# Binder variants against the Ner protein of prophage FluMu

The target was the DNA-binding protein Ner of the Mu-like prophage FluMu, from Enterobacterales.

Target sequence: MDWSRARIVMALHEKKWSLRRLSTHHGYSDPTTLKVALDRPWKKGERLIAEAIGVHPDVIWPSRYSEKDHFAQNN

Starting binder sequence: SINLDENLSADDLDKIFKGKFSEKTIKKIAKKVAKKMEEKGEATEEVKSFLKMIKDKDSYEDLIDVLVAFAKDFMSNEEIIEILKSQ

This is the structural model for those sequences.
């Protein structure tokens, strides 16, 4: 069960981050860059957000990191 | 010119809220979102945390990011459109 947008934003706030400040902190010229990870799969953005919260990305987005989807193809 | 229809994305909401409403109006909309959270059975602690974030925000853009995230989680596109029409 993926974390909701609200839960992610709340967890960042507790760590004194906003998505905008985290984006500029990591060198992105567009402060809306990391917000994209809330809407669509993006491995790097997910890792940066999860690092700021202090968990692995698969805790936040289990559906995006399910090994079962890869194993369902069975090779 | 964003149309208010069933395909309203978080990105669309960002554009609608940003630059169209005062910070005072955004906080008023946030209180309506909080009421929807309560009506849907969200825990009192979660509602209080949302309102604290709205109160504590440093910038208008951060306020919009918080508002959009919570509106998308707790409201249908139809409910969002109704709030926007009332403004």
């Amino acid at each position: 069960m993926d974390w909701s947008r609200a839960r992610i934003v709340m967890a960042l706030h507790e760590k004194k981050w906003s998505l905008r400040r985290l984006s500029t902190h990591h060198g992105y010229s567009d402060p809306t860059t990391l917000k994209v990870a809330l809407d669509r799969p993006w491995k790097k953005g997910e890792r940066l957000i999860a690092e700021a919260i202090g968990v692995h990305p698969d805790v936040i987005w289990p559906s995006r990191y399910s090994e079962k989807d890869h194993f369902a193809q069975n090779n | 010119s964003i149309n208010l229809d069933e395909n309203l994305s978080a990105d669309d909401l960002d554009k609608i809220f940003k630059g169209k409403f005062s910070e005072k109006t955004i906080k008023k909309i946030a209180k309506k979102v909080a009421k929807k959270m309560e009506e849907k059975g969200e825990a009192t602690e979660e509602v209080k945390s949302f309102l604290k974030m709205i109160k504590d925000k440093d910038s208008y853009e951060d306020l919009i990011d918080v508002l959009v995230a919570f509106a998308k989680d707790f409201m249908s596109n139809e409910e969002i459109i109704e709030i926007l029409k009332s403004q």

All structures here were computed, so every effect on binding is a prediction rather than a measurement.

## 1. Asp14→Ala and Glu46→Gly

With Asp14→Ala in helix 1 and Glu46→Gly in helix 3, the binder ranked worse than the starting design, which was kept. Asp14 had formed a salt bridge with the target's Lys35, which uncharged alanine cannot make, and the binder's Asp11 paired with that lysine instead. Position 46 only grazed the target's Met10 before and after, although glycine may have loosened its helix. Either substitution could have been responsible.

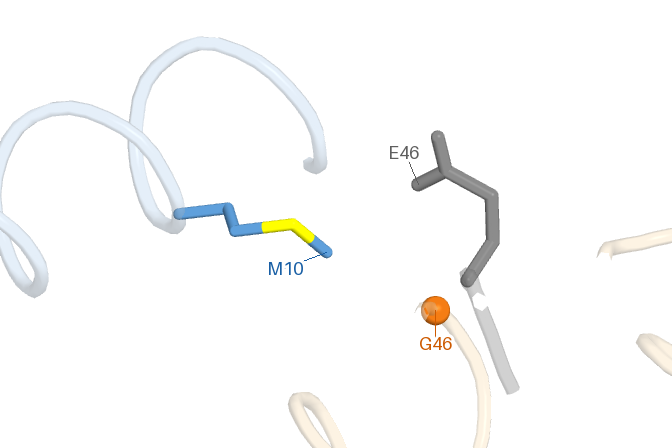
Glu46→Gly near the target's Met10, with the old side chain in gray, the new one in orange and target residues in blue. These views use one predicted model apiece and draw its polar contacts as dashes; some don't hold up in repeat predictions, and the text doesn't count them.

## 2. Lys18→Ser and Glu61→Ala

The variant carrying Lys18→Ser in a loop and Glu61→Ala in helix 4 was predicted to bind more weakly and was dropped. Position 18 had no lasting target contact in either form. Glu61 had packed against the target's Arg20, which the short alanine hardly reached, a plausible source of the loss. The binder also shifted: its Val66 met the target's Val9, while its Asp73 gained a salt bridge with Arg5 and stopped packing against Ala6.

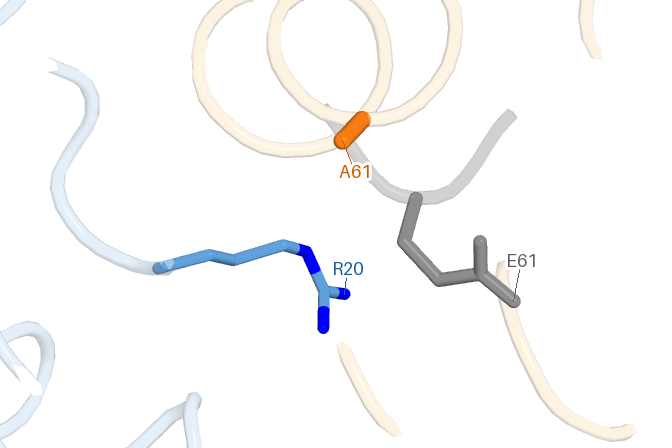
Glu61→Ala beside the target's Arg20.

## 3. Asp14→Tyr and Phe70→Glu

Combining Asp14→Tyr with Phe70→Glu in helix 4 ranked far worse, leaving the starting design in place. The variant could not be placed reliably on the target, so only the old contacts offered clues. Phe70 had covered the target's Ala6 and Met10, a nonpolar patch where burying a carboxylate should be costly. Tyrosine also removed the charge that had paired position 14 with the target's Lys35.

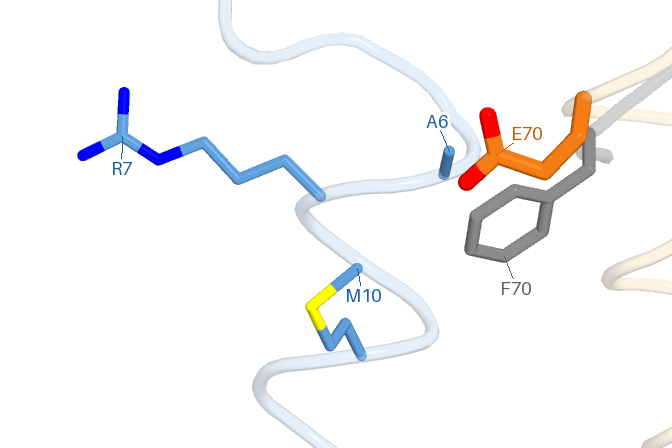
Phe70→Glu, with the variant laid onto the earlier design's pose, near the target's Ala6, Arg7 and Met10.

## 4. Lys32→Gln, Asp56→Glu and Glu61→Phe

Lys32→Gln in helix 2, Asp56→Glu in helix 3 and Glu61→Phe were together predicted to bind more tightly, making this variant the best design so far. Asp56 had lacked a steady contact, but glutamate, one carbon longer, hydrogen-bonded to the target's His13. Phe61 continued to pack against the target's Arg20, where an aromatic face can suit the flat, positive guanidinium group. Position 32 stayed out of contact, and the binder's Asp65 lost its salt bridge with Arg20. Glu56 and Phe61 were both plausible contributors, but their effects could not be separated.

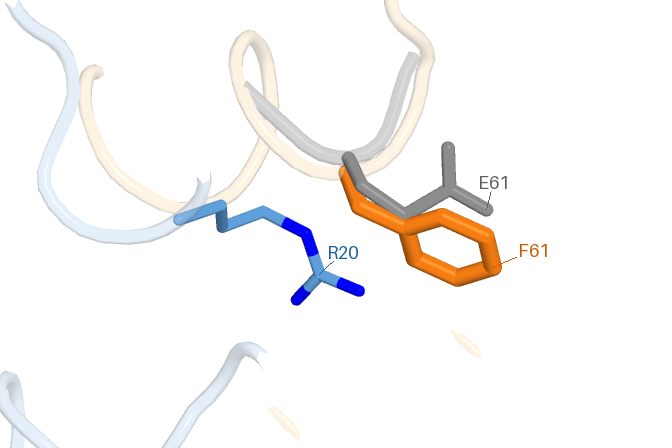
Glu61→Phe beside the target's Arg20.

## 5. Glu56→Asn, Asp65→Glu and Asp73→Lys

Glu56→Asn, joined by Asp65→Glu and Asp73→Lys in helix 4, ranked far worse than variant 4, which remained the best design so far. No dependable binding position emerged. Asp73 had hydrogen-bonded to the target's Ser4 and the backbone of Arg5 and Ala6. Lysine cannot accept such bonds, and it would bring positive charge close to Arg5. Asparagine may also have been too short for the target's His13, while Glu65 kept the charge but changed the reach of the group that had paired with the target's Lys35.

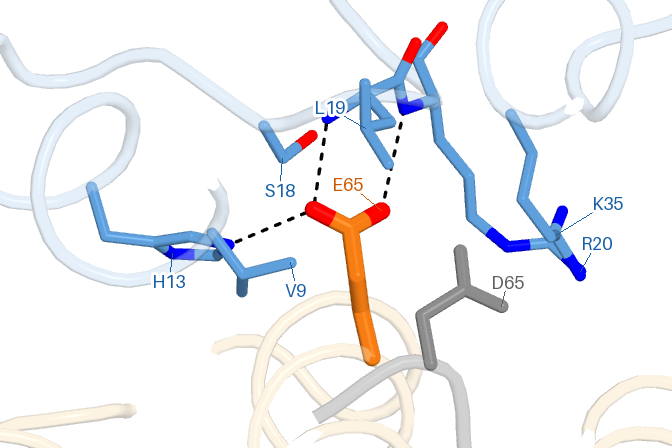
Asp65→Glu among the target's Val9, His13, Ser18, Leu19, Arg20 and Lys35.

## 6. Glu56→Asp and Asp62→Asn

The pairing of Glu56→Asp with Asp62→Asn in helix 4 was predicted to bind far worse and was discarded. Its placement was too uncertain to show contacts. Glu56 had hydrogen-bonded to the target's His13, and Asp62 to the target's Ser18. The starting design had bound in the model with Asp56, which cast some suspicion on the lost charge at position 62, though that substitution was not tested alone.

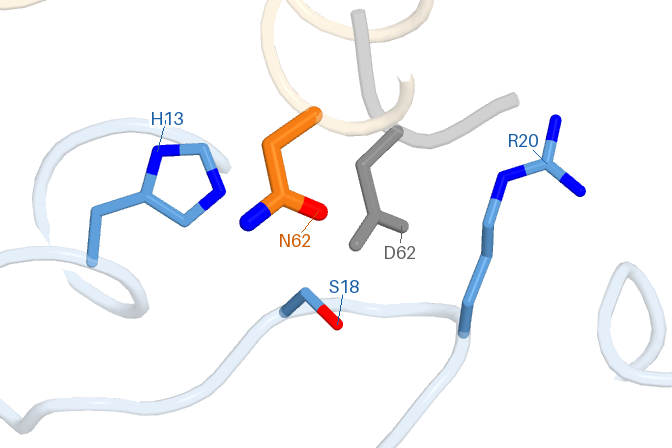
Asp62→Asn near the target's His13, Ser18 and Arg20.

## 7. Met53→Gly and Glu56→Gln

Met53→Gly and Glu56→Gln, both in helix 3, ranked far worse and were not kept. Met53 had stretched across the target's Val9, Met10 and His13, and glycine lost this packing, probably leaving a gap. Gln56 did not hold on to His13 despite matching glutamate in length, so either the charge or support from Met53 may have mattered. The binder's Asp65 regained its salt bridge with the target's Arg20, which evidently did not compensate.

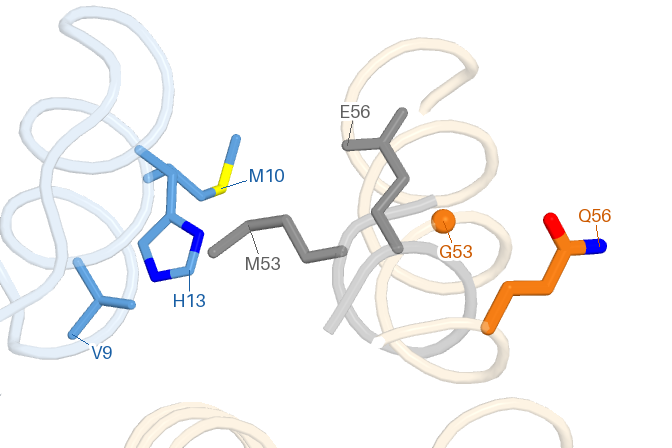
Met53→Gly and Glu56→Gln near the target's Val9, Met10 and His13.

## 8. Asp14→Glu and Ala69→Gln

A variant with Asp14→Glu and, in helix 4, Ala69→Gln was predicted to bind far more weakly, so variant 4 stood. The model found no convincing arrangement for the complex. Ala69 had sat against the target's Arg5, and a larger, polar glutamine may not have fitted there. Glu14 retained the charge needed for the target's Lys35, although its extra length could have disturbed the pairing.

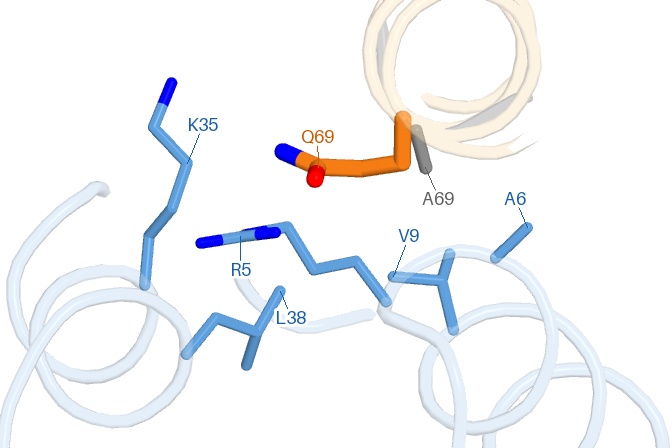
Ala69→Gln near the target's Arg5, Ala6, Val9, Lys35 and Leu38.

## 9. Asp62→Gly and Phe70→Glu

Asp62→Gly with Phe70→Glu ranked far worse and was set aside. Again the binder had no reliable position. Glycine removed the side chain that had hydrogen-bonded to the target's Ser18, and glutamate replaced the ring covering the target's Ala6 and Met10. Phe70→Glu had now accompanied a large drop with different partner substitutions, suggesting that this patch disfavored charge.

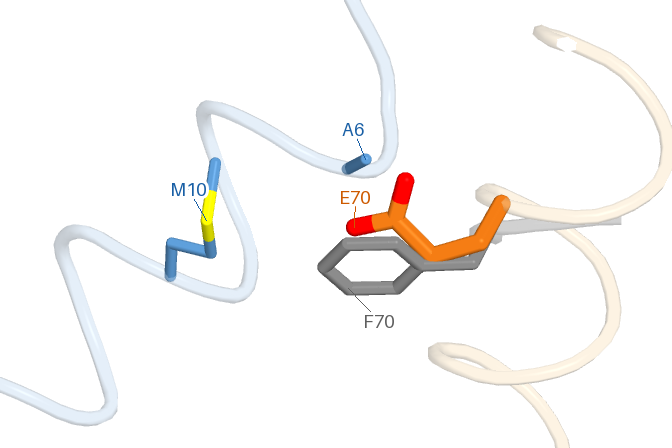
Phe70→Glu, with the variant overlaid on the earlier design's pose, beside the target's Ala6 and Met10.

## 10. Phe61→Leu and Phe70→Leu

After Phe61→Leu and Phe70→Leu, the binder was predicted to bind far worse, and neither substitution was retained. Its orientation on the target was unresolved. Leucine preserved nonpolar character but gave up the broad rings that had lain against the target's Arg20 and its Ala6 and Met10, respectively. Size or aromatic shape therefore seemed to matter at one or both sites.

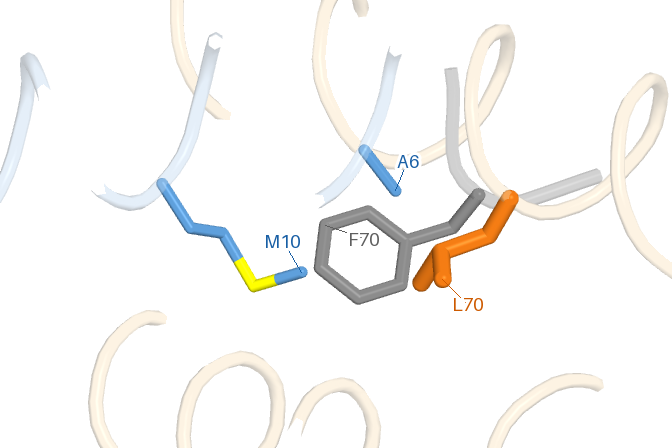
Phe70→Leu beside the target's Ala6 and Met10.

## 11. Phe61→Arg and Phe70→Ala

The variant bearing Phe61→Arg and Phe70→Ala ranked far worse and was also dropped. Arg61 only brushed the target's Arg20, as like charges might, and Ala70 kept just a faint contact with the target's Ala6. The binder moved, separating its Met53 from the target's Val9 and Met10, and its Asp14 from Lys35. Its Glu46 gained a salt bridge with the target's Arg7 and its Asp62 packed against His13, but these apparently could not replace the lost contacts.

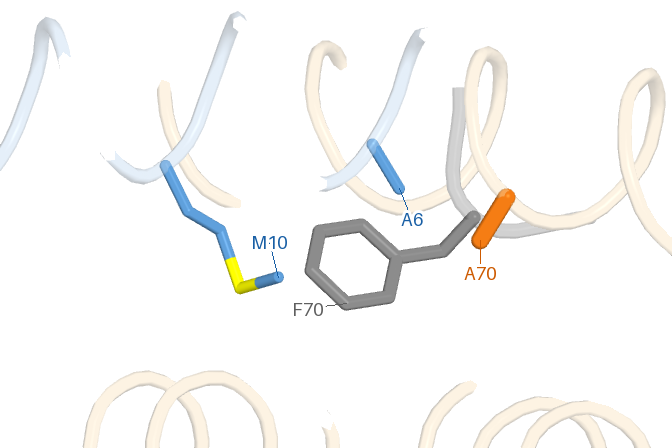
Phe70→Ala near the target's Ala6 and Met10.

## 12. Asp14→Ser, Met53→Ile and Phe74→Leu

Asp14→Ser, Met53→Ile and the helix 4 substitution Phe74→Leu were predicted to bind far more weakly, leaving variant 4 as the best design so far. The modeled complex was too doubtful to interpret. Serine could not form a salt bridge with the target's Lys35, and branched isoleucine may have lacked methionine's reach across the target's Val9, Met10 and His13. Phe74 had only skimmed the target's Ala6, but it might have supported the binder's fold.

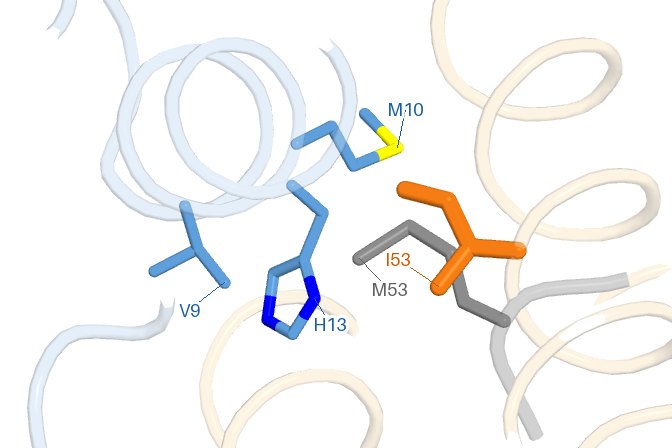
Met53→Ile near the target's Val9, Met10 and His13.

## 13. Ser49→Val and Lys57→Thr

With Ser49→Val in helix 3 and Lys57→Thr in the following loop, the variant ranked better and became the best design so far. Both serine and valine packed against the target's Met10, but valine offered a nonpolar surface that probably suited methionine better. Lys57 had lightly touched the target's His13 and Ser18, whereas threonine made no lasting contact. Removing a positive charge near this basic surface may also have helped.

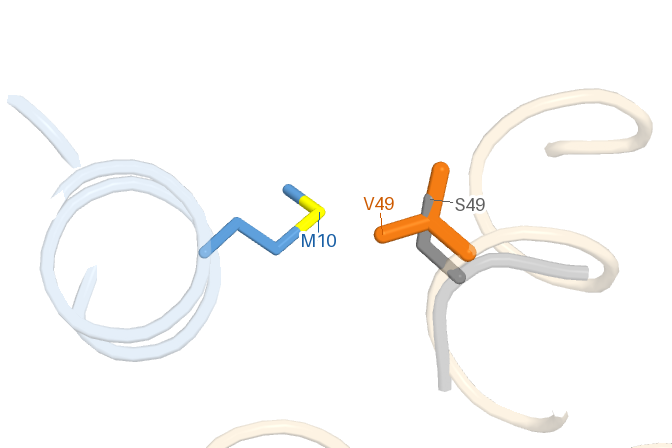
Ser49→Val beside the target's Met10.

## 14. Ser59→Asp and Lys72→Met

Ser59→Asp in a loop and Lys72→Met in helix 4 were predicted to bind better than variant 13, and both were carried forward. Neither original residue had held a steady contact. Met72 now packed against the target's Arg5, plausibly because it could lie along the arginine without lysine's repelling charge. Asp59 just reached the target's Arg20, where its negative charge may have been favorable. The gain could not be assigned to either alone.

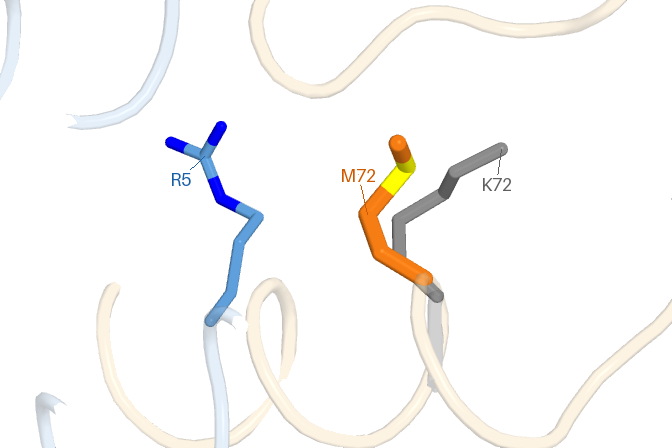
Lys72→Met beside the target's Arg5.

## 15. Lys15→Asn and Asn77→Gln

Lys15→Asn in helix 1 and Asn77→Gln in helix 5 ranked about the same as variant 14, which was kept. Neither position engaged the target steadily before or after, consistent with the unchanged outcome.

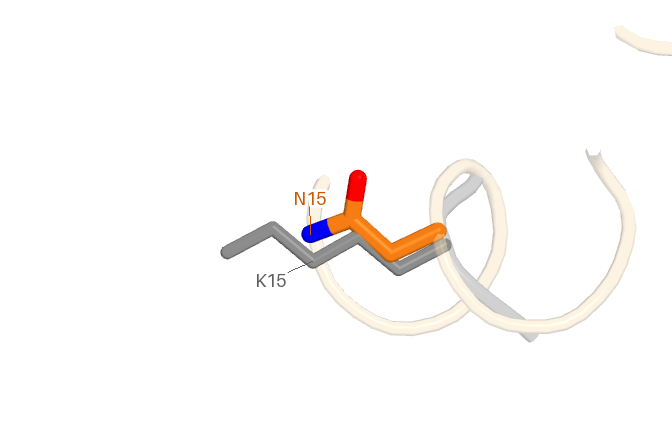
Lys15→Asn, with no target residue close enough to be drawn.

## 16. Ile16→Val and Ser86→Ala

Predicted binding was essentially unchanged by Ile16→Val in helix 1 and Ser86→Ala in helix 5, and they were not adopted. These were small changes at positions without persistent target contacts in either form.

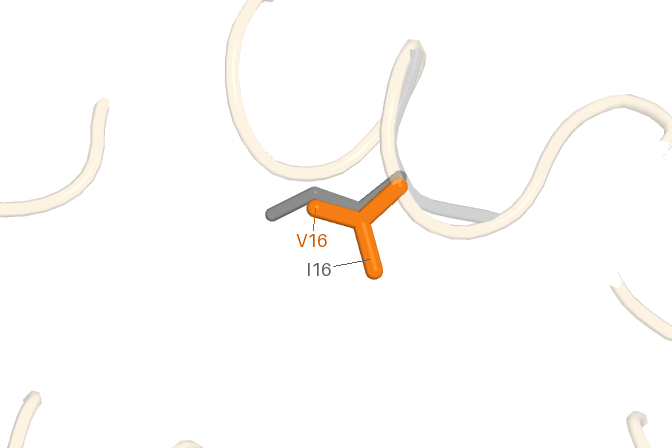
Ile16→Val, with no target residue near enough to be shown.

## The final design and what the predictions favor

Variant 14 was the best overall, ranking far better than the starting design with a confidently predicted interface. It carried Lys32→Gln, Ser49→Val, Asp56→Glu, Lys57→Thr, Ser59→Asp, Glu61→Phe and Lys72→Met.

Final binder sequence: SINLDENLSADDLDKIFKGKFSEKTIKKIAKQVAKKMEEKGEATEEVKVFLKMIKETDDYFDLIDVLVAFAMDFMSNEEIIEILKSQ

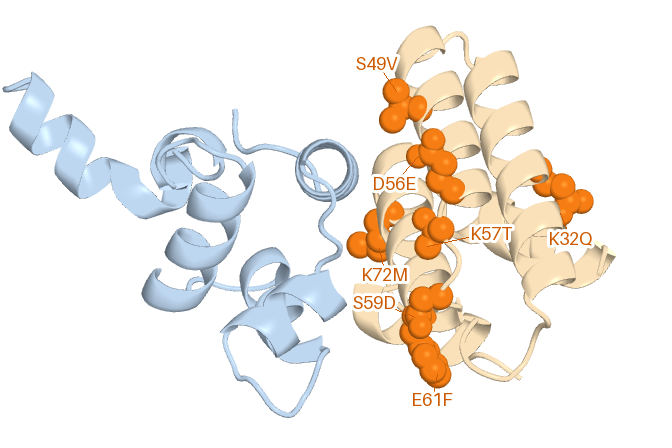
The whole final complex, with the target in pale blue, the binder in pale orange and side chains that differ from the start as orange spheres.

Substitutions always came in groups, so the preferences at individual positions were inferences. The predictions favored nonpolar cover for the target's Ala6, Val9 and Met10: a long methionine at binder position 53, an aromatic ring at 70, valine at 49 and a small alanine at 69. The target's arginines accepted uncharged packing partners, with the binder's Phe61 against Arg20 and its Ala10, Ala69 and Met72 against Arg5.

Around this core, the predictions favored acidic side chains of suitable length. The binder's Asp14 and Asp65 paired with the target's Lys35, Glu56 hydrogen-bonded to His13, Asp62 to Ser18, and Asp73 to Ser4 and the backbone of Ala6. The changes to avoid, by these predictions, were shrinking or branching Met53, replacing Phe70 with a smaller or charged residue, enlarging Ala69, altering those acidic side chains, and placing positive charge beside the target's Arg5 or Arg20.